Designing a minibinder against RNA polymerase sigma-70 factor

The target was an RNA polymerase sigma-70 factor (Sigma-E family) from Nocardioidaceae.

Target sequence: MKASSSVTQAAEFTAFVRETGTQLHHAAMLLTGDHHLAEDLTQATYAKVFVSWRRVQAADSPLAYARTTLLNTFLSHRRLRRSGERPGDLTPPDEGHQPDPGTRLDLLEALRTLAPLDRAIVVLRYWEDRSVAETAADLGLTETTVRTRARRALQRLRPLVDIPERTFP

Starting binder: MSESKAVALLFKALLTALNFDPDGRNLDRFEETLDELSEDMPEEHVRRLRRAVRFLKSGDEDEEELRRLKREAARRYIDFLLREEE

Predicted starting complex, target first:
């Protein structure tokens, strides 16, 4: 009689993917900047969520659980996972790219110039609307680190997305 | 809601629709938000945002215009976020 329980679990998981897929894929696009990488990241995330589906369903927010899983999966595919195990250590991991002065980028291109951790902070804070405290908890950082790195990241992004005023005829 | 915050929310919504909108739901949400907030905004901004909606709905493949819209939305939203930091 376990077969009916497994079928119900799979149906509930499929409904969850349908309901959250757009939001998680959008976050994955912001993190990776590439449609194929975003799809791979999303699929890997849902595979992990499925393995732990009962725990995810019991969470206060299954979407928040999946979002945290997405972020941890993204960071584990980058070398910053080792650095993220020491919350509050700001010194070694910033490996963002500095484009030439005057370069103009759209948001996704600009986000790729940030180190992966800074990119994750910006996405959580400003697209997923997570508080400083929630972001710090999700990433294993201090609130001071989140505030400082978020501000610096925005300051770095701002000139990259600048446009000439009223260039459109 | 302040005029500045209304403008920022609209540019965040537009930026979301510009970057990922496989079923058109994000553009629909942006347009609904624009309708709700338009009286809280300068008319020039409302006209500019409605032109962006028409461009996106038309299916026009002008990549230069699409890139410009993406940059403008990002610039406006980031400016707001930097001000809130103060």
């Amino acid at each position: 009689m376990k077969a009916s329980s497994s079928v119900t679990q799979a149906a509930e998981f499929t409904a969850f993917v349908r309901e959250t897929g757009t939001q998680l894929h959008h976050a994955a696009m912001l993190l990776t900047g590439d449609h194929h990488l975003a799809e791979d990241l999303t699929q890997a995330t849902y595979a992990k969520v499925f393995v732990s589906w009962r725990r995810v369903q019991a969470a206060d927010s299954p979407l928040a659980y999946a979002r945290t899983t997405l972020l941890n999966t993204f960071l584990s595919h980058r070398r910053l996972r080792r650095s993220g195990e020491r919350p509050g250590d700001l010194t070694p991991p910033d490996e963002g790219h500095q484009p030439d002065p005057g370069t103009r980028l759209d948001l996704l291109e600009a986000l790729r110039t940030l180190a992966p951790l800074d990119r994750a902070i910006v996405v959580l804070r400003y697209w997923e609307d997570r508080s400083v405290a929630e972001t710090a908890a999700d990433l294993g950082l201090t609130e001071t680190t989140v505030r400082t790195r978020a501000r610096r990241a925005l300051q770095r992004l701002r000139p990259l997305v600048d446009i000439p005023e009223r260039t459109f005829p | 809601m302040s005029e500045s915050k209304a403008v920022a929310l609209l540019f965040k919504a537009l930026l979301t629709a510009l970057n990922f909108d496989p079923d058109g739901r994000n553009l629909d949400r942006f347009e609904e938000t624009l309708d709700e907030l338009s009286e809280d905004m300068p008319e020039e901004h409302v006209r500019r945002l409605r032109r962006a909606v028409r461009f996106l709905k038309s299916g026009d493949e002008d990549e230069e215009e699409l890139r410009r819209l993406k940059r403008e939305a990002a610039r406006r939203y980031i400016d707001f976020l930097l001000r809130e930091e103060e």

Every structure and binding effect described here was predicted by computation rather than measured.

1. The predicted verdict on the binder mutation R48F was improved binding. Neither arginine nor phenylalanine at this helix 3 position held a contact with the target, so direct contacts did not explain the gain. Elsewhere, binder K70 gained a salt bridge to target D106, while binder K12 lost its hydrogen bond to the backbone of target Y126. This variant became the baseline.

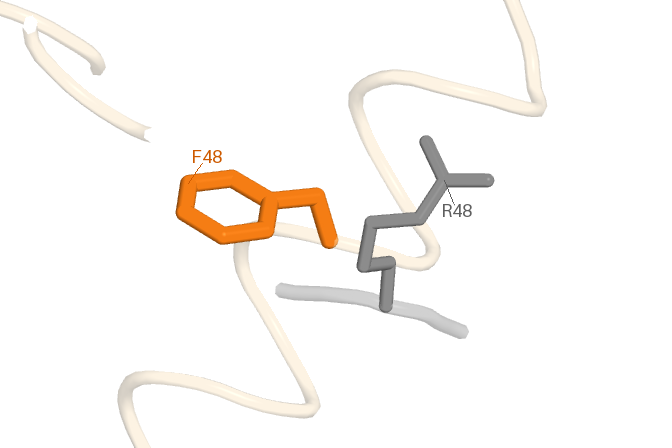
R48F, with the old binder laid onto the new pose, the old side chain gray and the new orange; target residues, blue in close-ups, are too distant to appear here. Here and below, any dashes link polar atoms that lie close in one sampled model; only those that persist from model to model count as bonds in the text.

2. With F20S, R71W, L81F and E85M, binding was expected to fall far below the baseline. Binder F20, in a loop, had rested against target H26, M29, L30, L108 and W127. On helix 4, binder E85 had formed a salt bridge with target R125 and a hydrogen bond with Y126. The variant could not be placed reliably on the target. Losing the ring and the charge plausibly hurt, but no mutation was isolated.

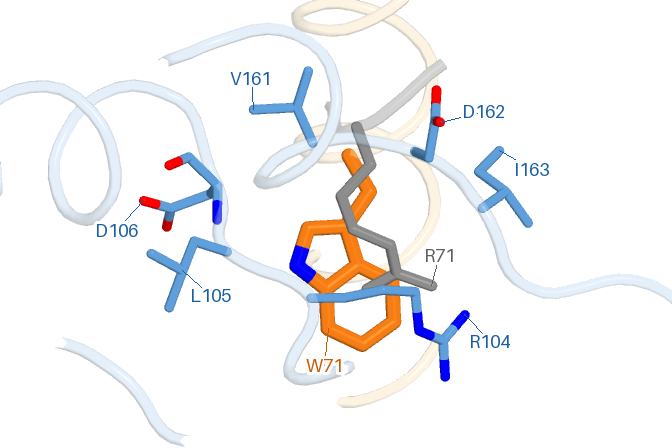
R71W beside target R104, L105, D106, V161, D162 and I163.

3. The affinity of the variant carrying T16M, K70R, A74I and L81F was estimated to be much lower than the baseline's. Binder M16, on helix 1, lay more fully against target H26 and W127. On helix 4, binder I74 reached target D106, but R70 lacked the salt bridge that lysine had made there. Binder F81 kept target Y126 and lost L154. The larger side chains may together have spoiled the fit.

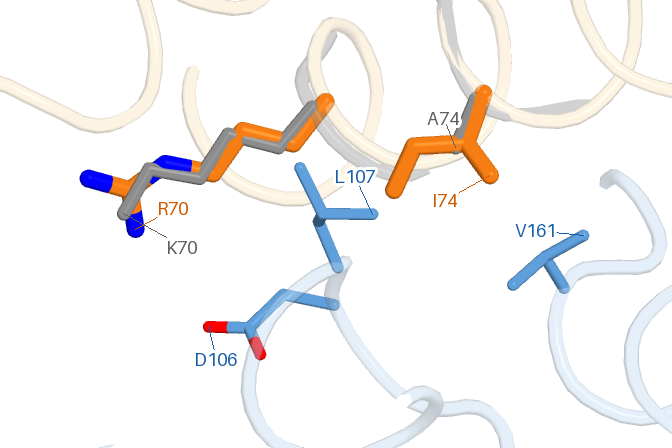
A74I and K70R with target D106, L107 and V161.

4. For T16A with Y77W, the computed effect was favorable for binding. On helix 4, binder Y77 had hydrogen-bonded to the backbone of target Y126, whereas W77 packed against target L107, Y126 and W127. Binder A16 also settled against target W127, which threonine had only grazed. The broad indole ring probably suited this hydrophobic, aromatic patch, though alanine may have contributed. Both mutations entered the baseline.

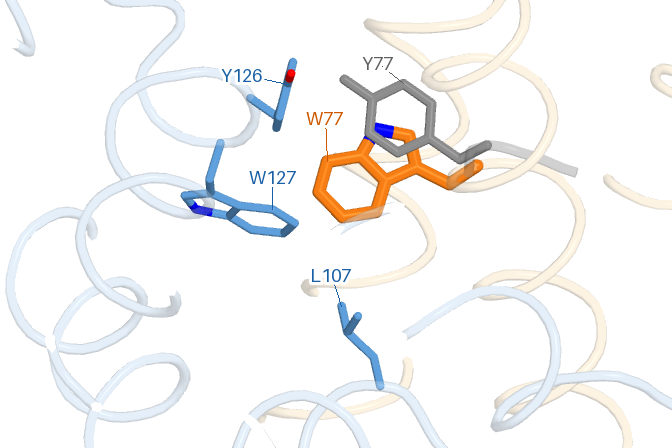
Y77W with target L107, Y126 and W127.

5. When binding was assessed for K12W with D79Y, the variant was predicted to bind far less strongly than the baseline. Binder K12, on helix 1, had formed a salt bridge with target D129 and a hydrogen bond to the backbone of W127. Binder D79, on helix 4, had paired with target R158. No dependable model of the complex emerged, perhaps because neutral aromatic rings could replace neither charge pair.

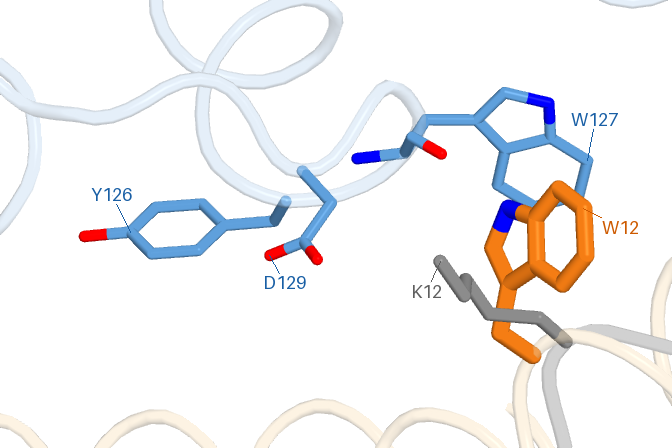
K12W with target Y126, W127 and D129.

6. The modelled verdict on L10V, L15I, N19H and P22A was improved binding. On helix 1, binder N19 had only brushed target L108, while H19 lay against both D106 and L108. Binder I15 kept leucine's contacts with target L107 and W127, and binder positions 10 and 22 stayed out of steady contact. The histidine ring offered the most visible explanation, although it was not tested alone. All four mutations were carried forward.

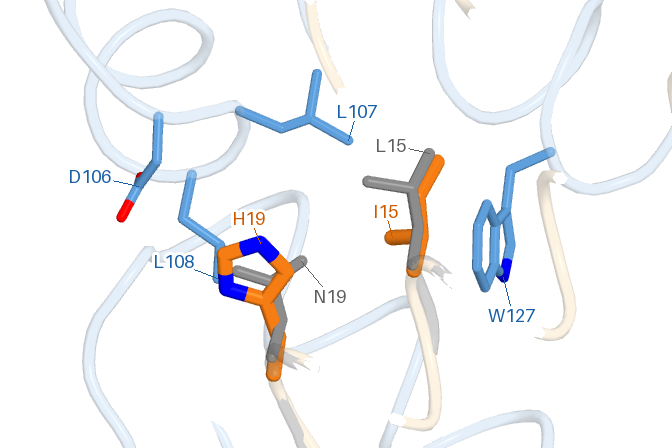
L15I and N19H with target D106, L107, L108 and W127.

7. Once I15L, F20H, R75V and D79T were introduced, binding was expected to decrease sharply relative to the baseline. Binder H20 met only target H25, leaving the largely hydrophobic patch that phenylalanine had covered. On helix 4, binder V75 removed a positive charge near target R158, but T79 gave up the salt bridge to that arginine. Position 15 kept its partners, so the losses at binder positions 20 and 79 seemed the likelier causes.

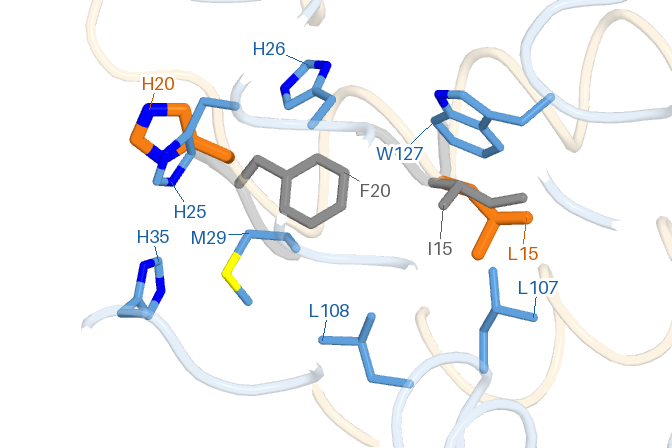
F20H and I15L with target residues including H25, H26, M29, L107 and W127.

8. For H19W, N26L, R68F and W77L, affinity was estimated to be lower than the baseline's. Binder W19 gained a hydrogen bond to target D106 and reached L107, while binder L26, on helix 2, replaced a hydrogen bond to target H26 with packing. Binder L77 lost tryptophan's hold on target L107, Y126 and W127. Uncovering that patch may have outweighed any benefit from W19.

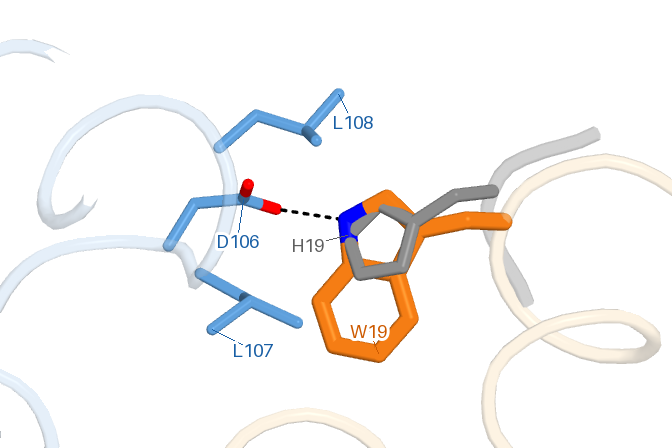
H19W with target D106, L107 and L108.

9. The predicted effect of E72Q was neutral for binding. On helix 4, binder E72 had leaned on target I163, whereas glutamine merely skimmed I163, E165 and F168. The glutamate had no salt bridge to the target, which may be why its charge mattered little. The baseline kept E72.

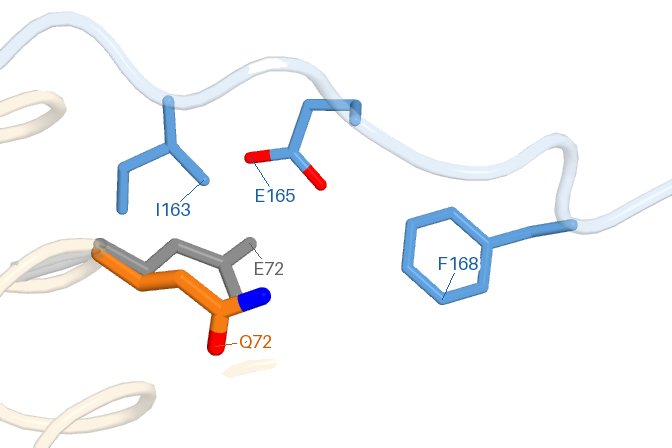
E72Q with target I163, E165 and F168.

10. The variant with F11Y, N26V, D60R and E84L was predicted to bind less strongly than the baseline. Of the binder residues replaced, only N26 had held a target contact, its hydrogen bond to H26, and valine made none. Binder F20 also lost target L30 and W127, suggesting that the mutations disturbed the interface indirectly.

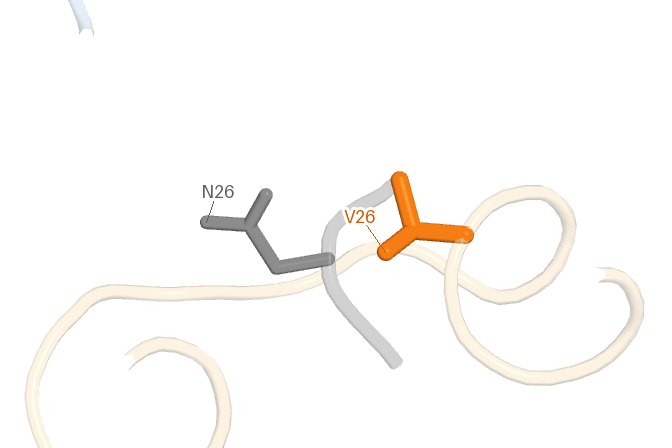
N26V, with the old binder laid onto the new pose and no target residue near enough to draw.

11. The computed verdict on N26I with F55L was essentially unchanged binding. Binder I26 only grazed target H26, and binder position 55, on helix 3, remained out of contact. The hydrogen bond from binder N26 therefore appeared dispensable, making its loss alone a poor explanation for variants 8 and 10. Neither mutation was kept.

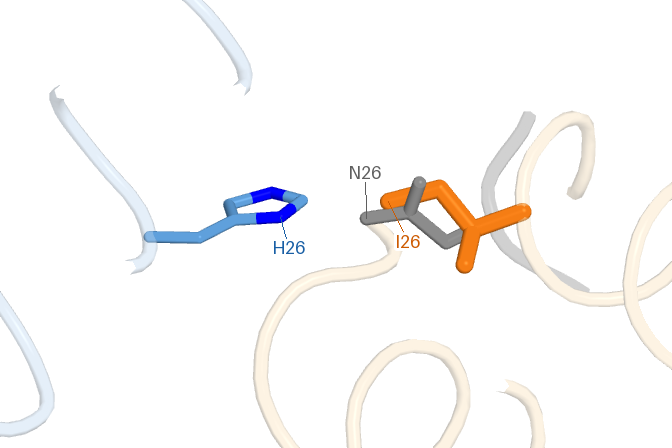
N26I with target H26.

12. With D40Y and R76F in place, binding was expected to decrease relative to the baseline. These binder positions, on helices 2 and 4, had no lasting target contact before or after, so the cause was unclear. Contacts did move elsewhere: binder F20 lost target W127, and binder R71 exchanged target I163 for D106.

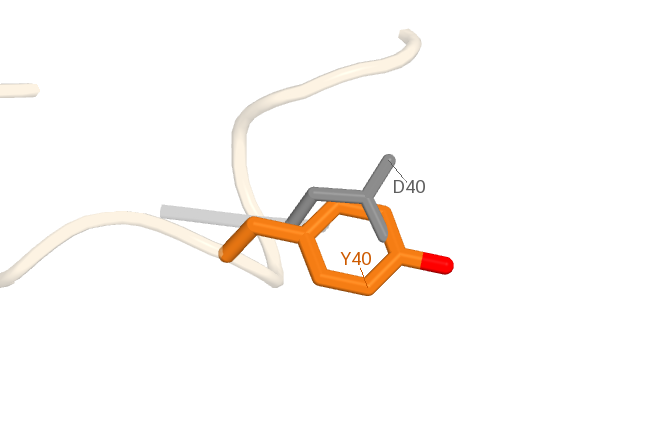
D40Y, with the old binder laid onto the new pose and no target residue in drawing range.

13. The I78W variant's affinity was estimated to be lower than the baseline's. On helix 4, binder I78 had fitted against target L157, R158 and V161. Tryptophan spread across target L107, V122, Y126, L154, V161 and I163, but the binder shifted, breaking its K12 salt bridge to target D129 and its F20 contact with target W127. The ring was probably too bulky, gaining local contacts at the expense of the wider fit.

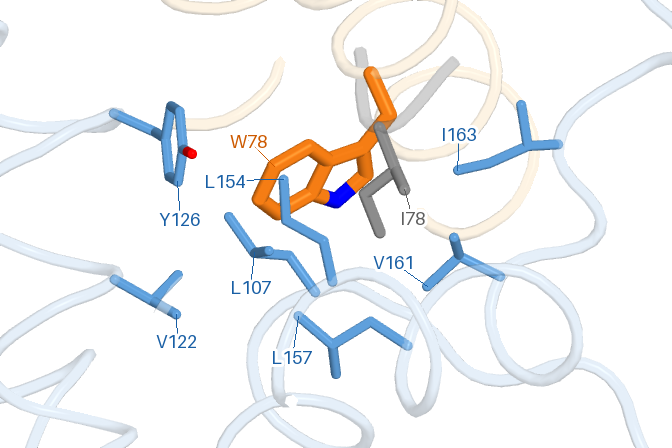
I78W with target L107, V122, Y126, L154, L157, V161 and I163.

14. For R83K, the modelled effect was neutral for binding. This helix 4 position engaged the target with neither side chain, and the mutation preserved the positive charge, consistent with so little change. The baseline retained R83.

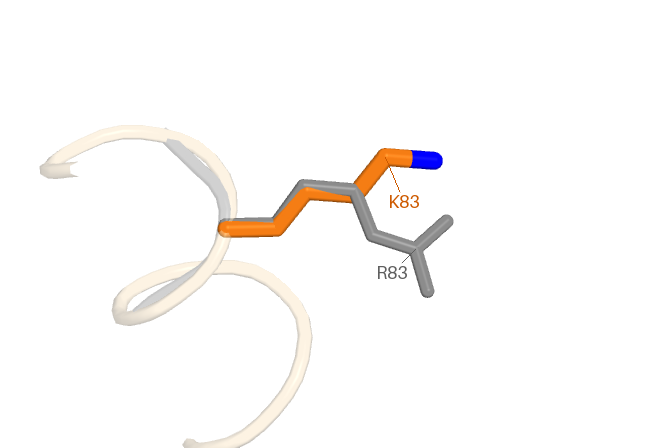
R83K, with no target residue close enough to draw.

15. When binding was assessed for L82E, the variant was predicted to bind about as strongly as the baseline. On helix 4, binder E82 kept leucine's packing against target L154 and R158, lost Q155 and added a salt bridge to R158. That arginine already paired with binder D79, and the cost of stripping water from another carboxylate may have cancelled the attraction. The mutation was not adopted.

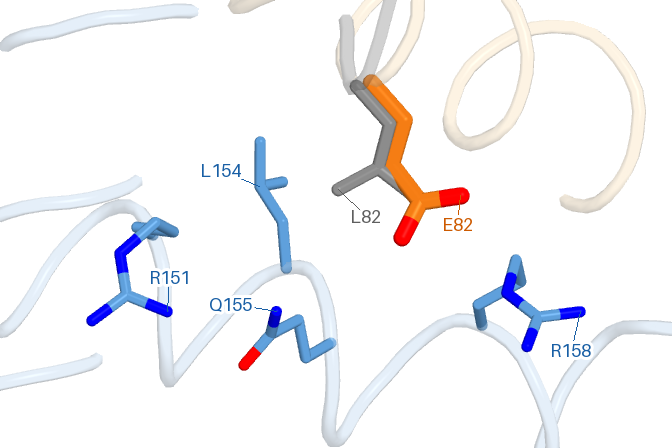
L82E with target R151, L154, Q155 and R158.

16. The predicted verdict on A16Q, F20Q, R68I and A74I was greatly reduced binding. Binder Q20 retained only a glancing contact with target H26, and binder I15 and H19 lost target L107 and L108, respectively. New packing of binder Q16, I68 and I74 against target W127, F168 and D106, respectively, did not compensate. Losing phenylalanine was again a plausible cause, although A74I had also appeared in variant 3.

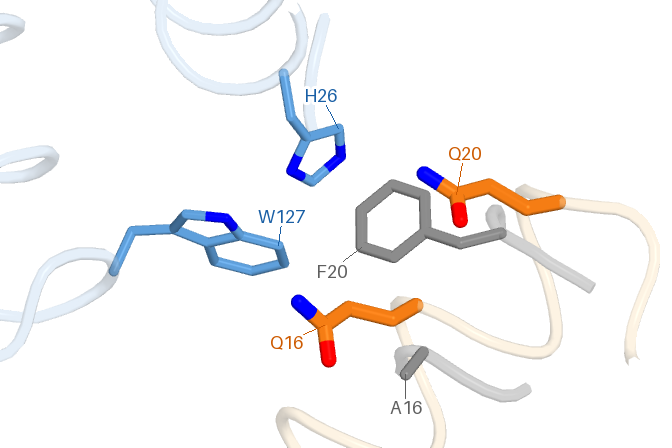
F20Q and A16Q with target H26 and W127, the old binder laid onto the new pose.

The best design was variant 6, which carried L10V, L15I, T16A, N19H, P22A, R48F and Y77W and was predicted to bind far better than the starting binder.

Final binder: MSESKAVALVFKALIAALHFDADGRNLDRFEETLDELSEDMPEEHVRFLRRAVRFLKSGDEDEEELRRLKREAARRWIDFLLREEE

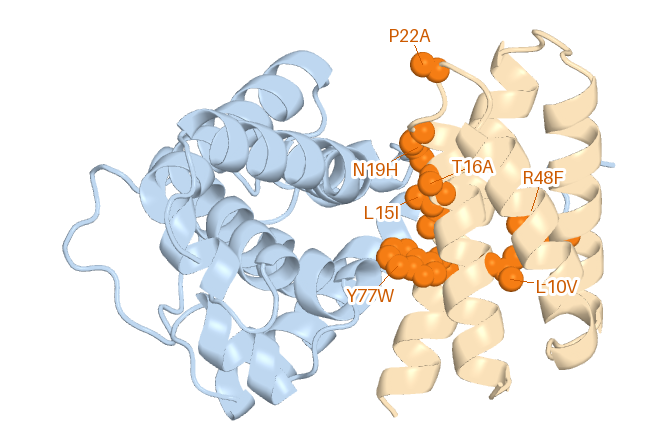
The whole final complex, with the target pale blue, the binder pale orange and the side chains that differ from the start as orange spheres.

Overall, the predictions favored a binder that covered the target's hydrophobic surface with well-sized nonpolar side chains. Binder F20 lay against target M29, L30, L108 and W127, and binder W77 against target L107, Y126 and W127. Beside them, the favored binder had an aliphatic residue at 15, alanine at 16 and 74, and histidine at 19. Its I78 and L81 extended the packing over target L154, L157 and V161.

The predictions also favored keeping complementary charges: binder K12 with target D129, binder D79 with target R158, and binder E85 with target R125. The evidence for these pairs, as for F20 and W77, came from combined mutations. Binder positions 26, 72, 82 and 83 each tolerated a substitution, and phenylalanine at 48 helped without a steady target contact.

The changes to avoid, on these predictions, were polar replacements for binder F20, shrinking W77 to leucine, removing those charge pairs, and adding bulk at binder position 78 or, less certainly, at 74 and 81.